The target is a glycosyl hydrolase family 36 C-terminal domain-containing protein from a Pseudomonadota bacterium, and the sequence used here may be a single domain of it. The site is a stretch of strands and neighbouring loops, where exposed hydrophobic side chains lie among polar and charged ones.

Target sequence: MGSEVVIESRDKRVILYHPAYVPLTGSLVANGVKAVFAINHRSTKRRWLHYSGIPSNVSGYPVLKSSTLKSVTFMTRNIETGTVHIRRNDEKADIYTMNLNNENIRTENGLNIFLDAGDDLKVFTETSSGFDYPIAVLEIYELQD

The starting design is a 63-residue minibinder with two helices: QSALERIERLNQEMDAVMAEMAKVGGKDSPAYKKLKKKARSINARMNELSIEYAAEEAKKKAQ

Predicted structure:
Amino acid sequence: MGSEVVIESRDKRVILYHPAYVPLTGSLVANGVKAVFAINHRSTKRRWLHYSGIPSNVSGYPVLKSSTLKSVTFMTRNIETGTVHIRRNDEKADIYTMNLNNENIRTENGLNIFLDAGDDLKVFTETSSGFDYPIAVLEIYELQD
Amino acid sequence: QSALERIERLNQEMDAVMAEMAKVGGKDSPAYKKLKKKARSINARMNELSIEYAAEEAKKKAQ
């Protein structure tokens, strides 16, 4: 797995991984990985956010090793009321549900949600009128052996 | 018990389940699959409590 850093900007996934570049980053397991879901416009009332430029219901963040989801941050550029649904694979139930009530940013730390290797993480949003340029950041820590 | 106290207890159960999963190894084994199902059940209960907590918070803001 290594210490891959994924930075999402404008529907682009930047992944820099090579054993020579990252073998000293065992501490990244301790620091976690940040999976970023976003769109570069105002959402519809119901919208799958994109991972690496692809709607996350089509292709989301692939969990590489058994891990724990530790935090979720959601930001939008407008004050809005709505729900952010974190899902995996083709499951209809949320693994985590975040509610915004007249807010533009919300962070929940201290989560302890098990993620199995091969899980495909996705983010679905619901809102009364739309989220402007929404972004969700999921902090994921690989489990130690 | 408060929702936060119930969530903390579920976190401790999750830690124990994940520690056992690490010992079992092979992700296709019946033992691993059983622990995975338990971990997902704990996760679902924690999410239900989080939704309840958010609903109570929203009521306070509406008052």
């Amino acid at each position: 797995m290594g210490s891959e850093v994924v930075i999402e900007s404008r529907d682009k996934r930047v992944i820099l991984y090579h054993p020579a570049y990252v073998p000293l980053t065992g501490s990244l397991v301790a620091n976690g990985v940040k999976a970023v879901f976003a769109i570069n416009h105002r959402s519809t009332k119901r919208r799958w956010l994109h991972y690496s430029g692809i709607p996350s219901n089509v292709s989301g963040y692939p969990v590489l090793k058994s891990s724990t989801l530790k935090s979720v941050t959601f930001m939008t550029r407008n004050i809005e009321t709505g729900t952010v649904h974190i899902r995996r694979n083709d499951e209809k139930a949320d693994i985590y549900t975040m509610n915004l009530n007249n807010e533009n940013i919300r962070t929940e730390n201290g989560l302890n949600i098990f993620l199995d290797a091969g899980d495909d993480l996705k983010v679905f949003t619901e809102t009364s009128s739309g989220f402007d340029y929404p972004i969700a950041v999921l902090e994921i820590y690989e489990l130690q052996d | 018990q408060s929702a936060l106290e119930r969530i903390e207890r579920l976190n401790q159960e999750m830690d124990a389940v994940m520690a056992e999963m690490a010992k079992v190894g092979g992700k296709d084994s019946p033992a691993y699959k059983k622990l995975k199902k338990k971990a997902r059940s704990i996760n679902a209960r924690m999410n239900e409590l989080s939704i309840e907590y958010a609903a109570e918070e929203a009521k306070k803001k509406a008052q």

All structures and changes in binding described here come from a computational model that assesses predicted interfaces, and none is measured.

At the start, the binder's M14, M18 and M21 in helix 1 and A39 in helix 2 gather around target F114. Helix 2 also pairs with acidic target residues and runs along the target strand from I95 to T97. Each variant is made from, and compared with, the best design so far, called the baseline. Mutations always refer to the binder.

The first variant carries A22L in helix 1, where the alanine only grazes target Q144. One would expect it to bind the target far more tightly than the starting design. The binder shifts, and the leucine settles against target L28 and L143. The likely reason is that the longer nonpolar side chain reaches a hydrophobic patch that alanine leaves uncovered. A22L enters the baseline.

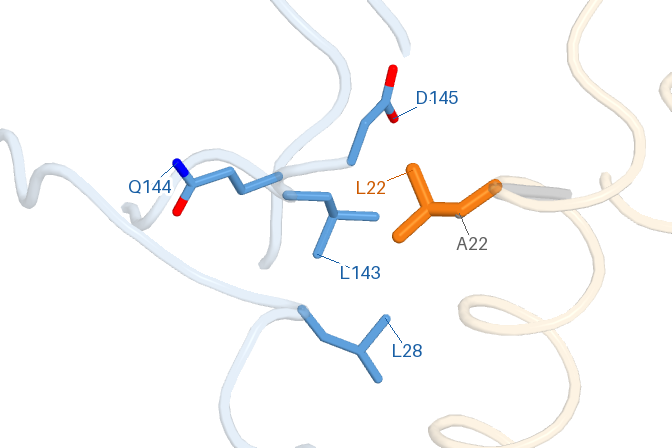
A22L beside target L28, L143, Q144 and D145, with the old binder laid onto the new pose, the old side chain in gray, the new one in orange and target residues in blue. In every panel, a dashed line is a polar contact in that particular model; some don't hold up in repeat predictions, and the text doesn't count them.

N47F and A58S come together in helix 2. N47 rests against target Y96 and hydrogen-bonds to both the backbone and side chain of target T97, while A58 just brushes target N101. Predicted affinity is far lower than the baseline's. The binder can no longer be placed reliably, so its new contacts are unknown. Phenylalanine cannot replace the asparagine's hydrogen bonds, which is a plausible cause, though the two mutations are not tested separately. Neither is kept.

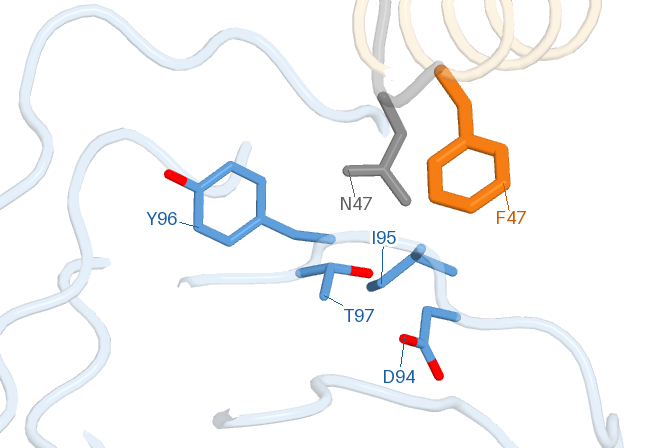
N47F with target D94, I95, Y96 and T97.

M21L changes a helix 1 methionine that lies against target F114. In the prediction, this variant underperforms the baseline by a wide margin, and no dependable bound arrangement emerges. Leucine is also hydrophobic, but it is branched and shorter, so the fit against the ring may depend on methionine's reach and flexibility. M21 stays.

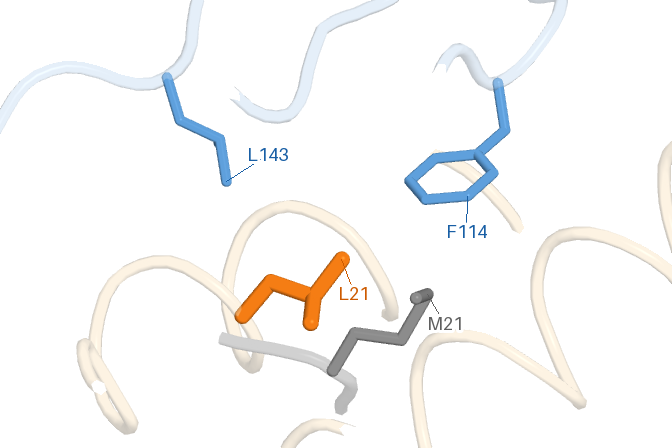
M21L with target F114 and L143.

R40Q replaces a helix 2 arginine that forms a salt bridge with target D119 and leans on target R88, despite their shared positive charge. The modelled interface is plausibly less stable after this change. The glutamine hardly reaches R88, and the binder moves, with its N43 trading a backbone hydrogen bond at target I95 for one at target F114. Losing the salt bridge and packing apparently costs more than relieving the repulsion gains, and R40 is retained.

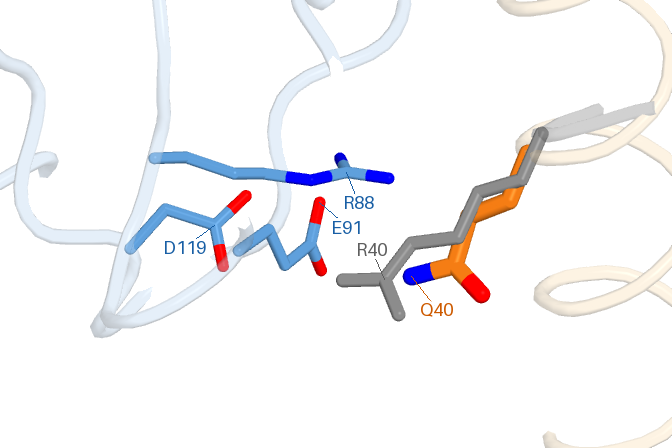
R40Q with target R88, E91 and D119.

The next variant combines E8M, at a helix 1 position with no lasting target contact, and A39Y, at the helix 2 alanine that touches target F114. Bearing these mutations, the binder is predicted to bind far less strongly, and its position on the target becomes uncertain. A tyrosine probably crowds the space that F114 occupies, although a contribution from E8M cannot be excluded. Both are dropped.

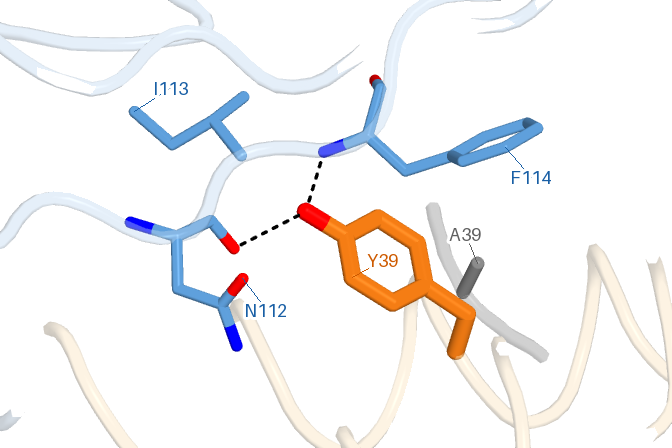
A39Y with target N112, I113 and F114.

A62S sits near the end of helix 2, where the alanine has no regular contact with the target. One would expect this variant to bind about as tightly as the baseline. The serine finds no partner either, presumably because it is too far from the site, and the mutation is not carried forward.

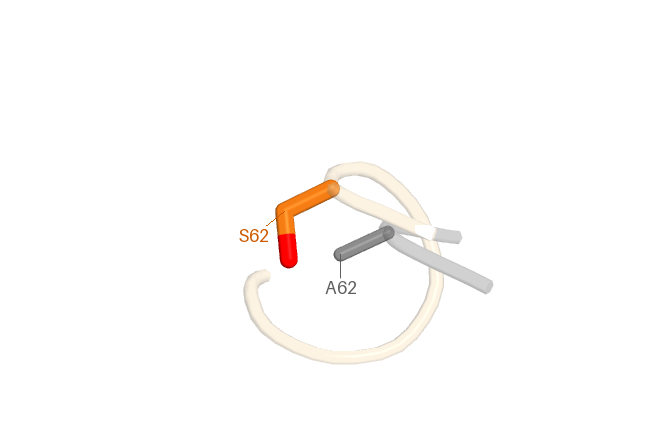
A62S, with no target residue close enough to be drawn.

L22H alters the helix 1 leucine that lies against target L28 and L143. Computed affinity is lower than the baseline's. The histidine still meets L28, touches target D145 and hydrogen-bonds to the backbone of target Q144, but the packing against L143 is gone. Taken with the alanine result, this suggests that covering the hydrophobic patch is worth more here than adding a polar contact. L22 remains.

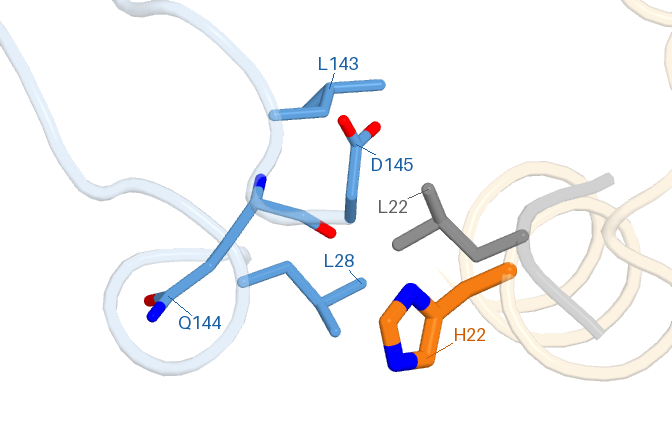
L22H with target L28, L143, Q144 and D145.

Q1M and N11S are made together. Q1, at the binder's N-terminus, has no steady partner, while N11 in helix 1 hydrogen-bonds to the backbone of target G110 and, through its own backbone, to target N112. The pair is predicted to outperform the baseline. M1 also stays free of the target, whereas S11, in a shifted pose, keeps the backbone bond and exchanges the G110 contact for a side-chain hydrogen bond to N112. The short hydroxyl side chain seems the likelier source of the gain, but no variant isolates it. Both mutations join the baseline.

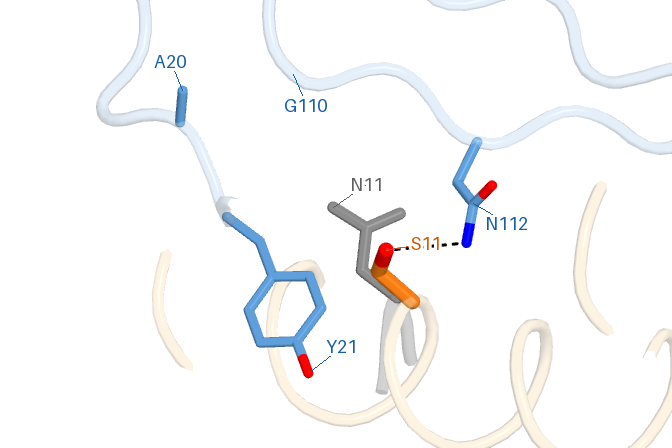
N11S with target A20, Y21, G110 and N112.

I51L changes the helix 2 isoleucine that rests on target T97. The modelled interface is plausibly about as stable as before. Although the binder shifts, leucine makes the same contact, which suggests that the position of the branch matters little here. The baseline keeps I51.

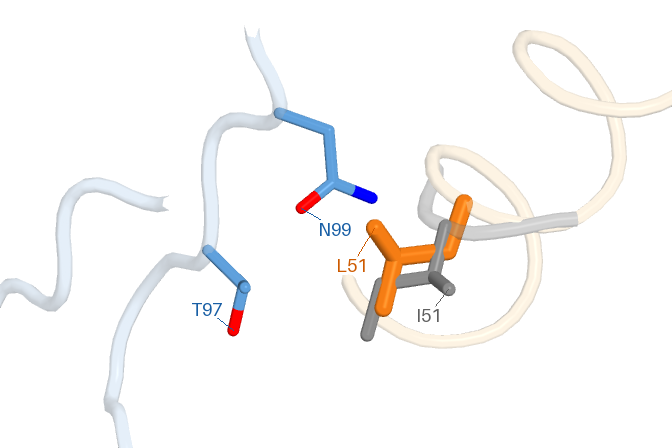
I51L with target T97 and N99.

N43Q lengthens a helix 2 asparagine that hydrogen-bonds to the backbone of target I95 and sits against target I113. With this mutation, the binder is expected to bind less strongly. The pose changes, and the glutamine touches I95 and I113 but directs its hydrogen bond to target R88. The extra methylene probably puts the amide out of register with the target backbone. N43 is kept.

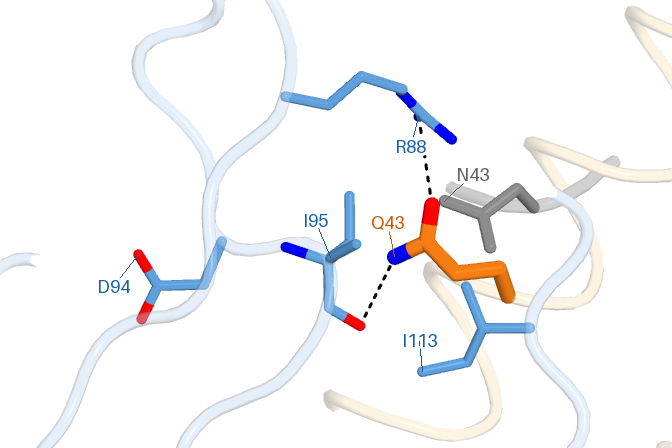
N43Q with target R88, D94, I95 and I113.

S11M and R40L affect one helix each. S11 hydrogen-bonds to target N112, and R40, in this baseline, lies against target R88 and forms salt bridges with target E91 and D119. Predicted affinity falls far below the baseline's, and the complex is too uncertain for contacts to be read. Both mutations put a nonpolar side chain where a polar one has partners, so either or both could be responsible. Neither is adopted.

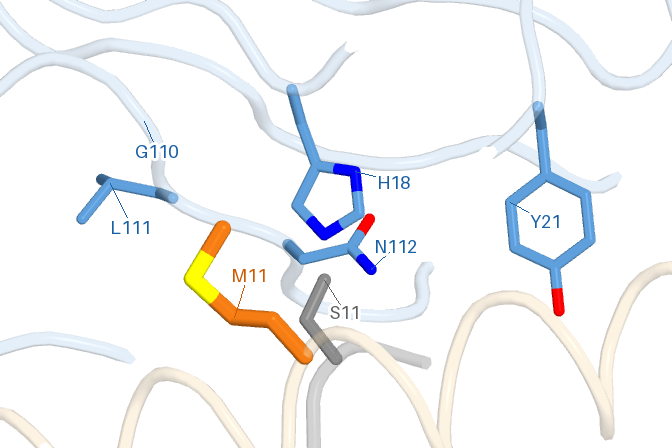
S11M with target H18, Y21, G110, L111 and N112.

S50R replaces a helix 2 serine that only skims target Y96. This variant outperforms the baseline in the prediction. The arginine lies along target Y96 and L111 and hydrogen-bonds to the L111 backbone. It probably suits this spot because its long aliphatic stem can cover hydrophobic surface while its tip reaches a carbonyl.

The binder also resettles, which may contribute. Its Y32 gains a hydrogen bond to target S66 and loses packing against target D116, its K36 comes to rest on target F114, and its R40 gives up the salt bridge to target E91. Binder N43 moves its hydrogen bond from the backbone of target I95 to that of F114. S50R becomes part of the baseline.

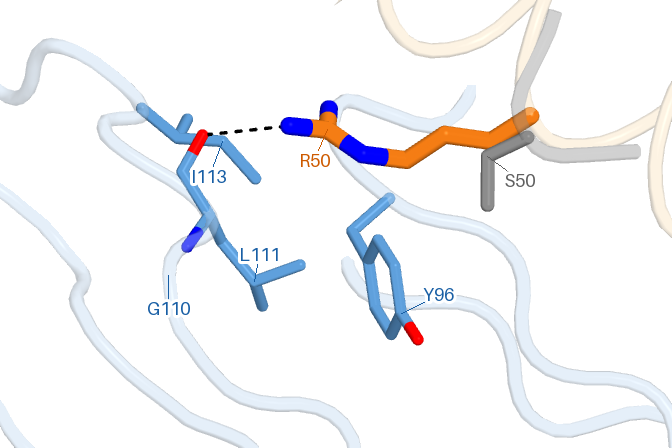
S50R with target Y96, G110, L111 and I113.

S41A changes a helix 2 serine that has no persistent target contact. One would expect the variant to bind about as tightly as the baseline. The alanine likewise stays clear of the target, so the interface probably has little to gain or lose. S41 is left in place.

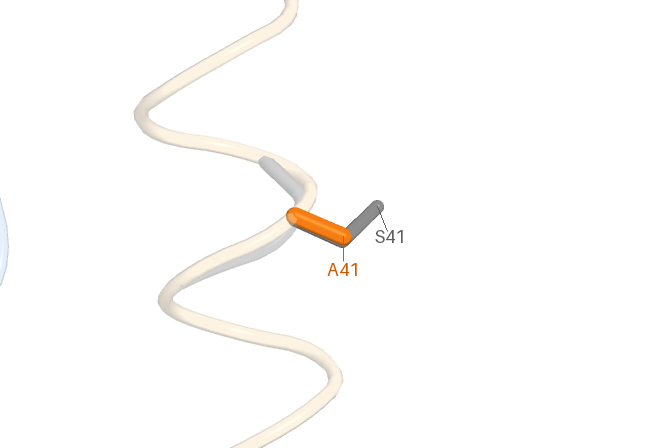
S41A, with no target residue near enough to appear.

I51L is tried again, now with R50 next door and the isoleucine still resting on target T97. Computed affinity is similar to the baseline's. Leucine takes over the T97 contact, again suggesting that the two side chains are interchangeable here, and the baseline is unchanged.

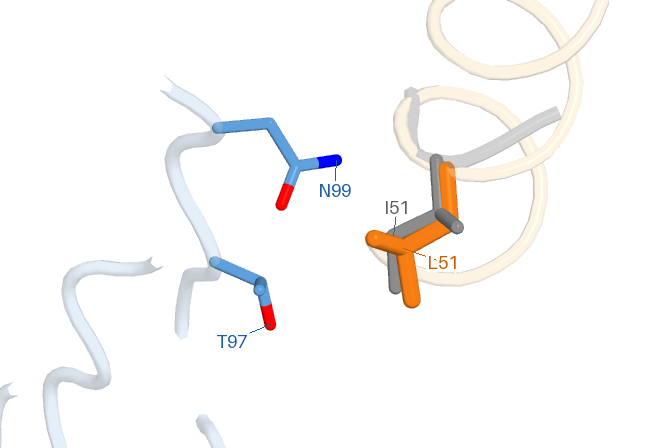
I51L beside target T97 and N99.

Another variant pairs I51L with Y53D, both in helix 2. I51 touches target T97, while Y53 has no consistent partner on the target. The predicted interface is plausibly about as stable as before. L51 meets T97, D53 stays off the target, and binder K27 picks up a hydrogen bond to target S66 with no evident benefit. The new negative charge presumably lies too far from the interface to matter. Neither mutation is carried forward.

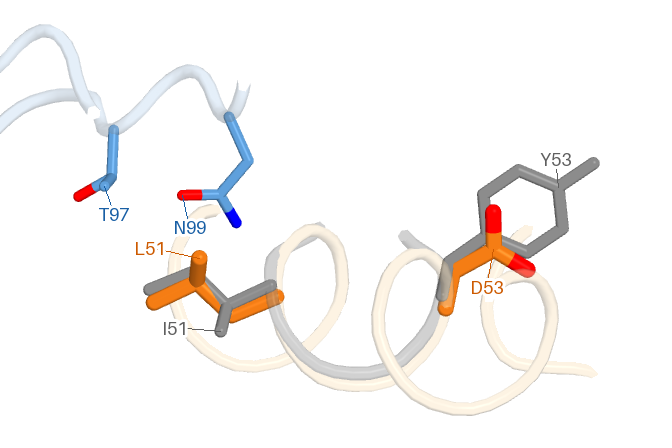
I51L and Y53D with target T97 and N99.

K27R lies in the loop between the helices, where the lysine makes only glancing contact with target S66, D116 and A117. Bearing this mutation, the binder is predicted to bind with essentially unchanged strength. The arginine forms a salt bridge with D116, so the contacts alone do not explain the lack of gain. An exposed ion pair on a loop may simply be worth little in water. K27 stays.

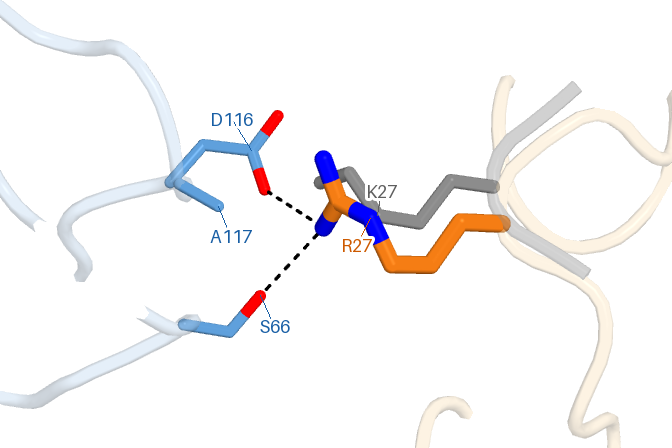
K27R with target S66, D116 and A117.

The best design overall carries Q1M, N11S, A22L and S50R. It is predicted to bind far better than the starting design, and its interface is modelled with confidence.

Final sequence: MSALERIERLSQEMDAVMAEMLKVGGKDSPAYKKLKKKARSINARMNELRIEYAAEEAKKKAQ

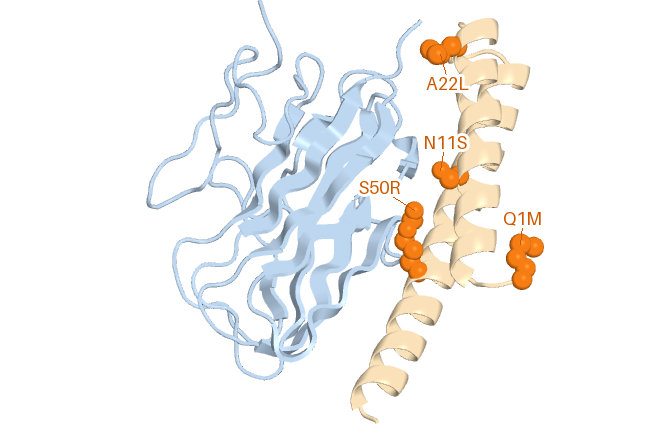
The whole final complex, with the target in pale blue, the binder in pale orange and the side chains that differ from the start as orange spheres.

Against this target, the predictions favor a close hydrophobic fit around target F114, supplied by binder M14, M18, M21 and A39. Position 21 does much better with methionine than with leucine, and position 39 probably needs to stay small. Extending the interface at its edges helps, with a nonpolar leucine at binder position 22 to reach target L143, and a long arginine at position 50 to cover target Y96 and L111 and bond to the backbone.

Around that core, the predictions favor polar side chains of suitable length. Binder S11 and D15 engage target N112, and the asparagines at 43 and 47 hydrogen-bond to the backbone of the target's strands. Binder Y32 and K36 hold target D116, and binder R40 pairs with target D119, doing better than glutamine even with target R88 close by.

The changes to avoid are histidine at 22, a longer amide at 43 and loss of the charge at 40. Bulky aromatics at 39 or 47 and nonpolar residues at 11 or 40 also look unfavorable, though that evidence comes only from paired mutations. Position 51 accepts isoleucine or leucine, and the mutations tried at 27, 41, 53 and 62 make little difference to predicted binding.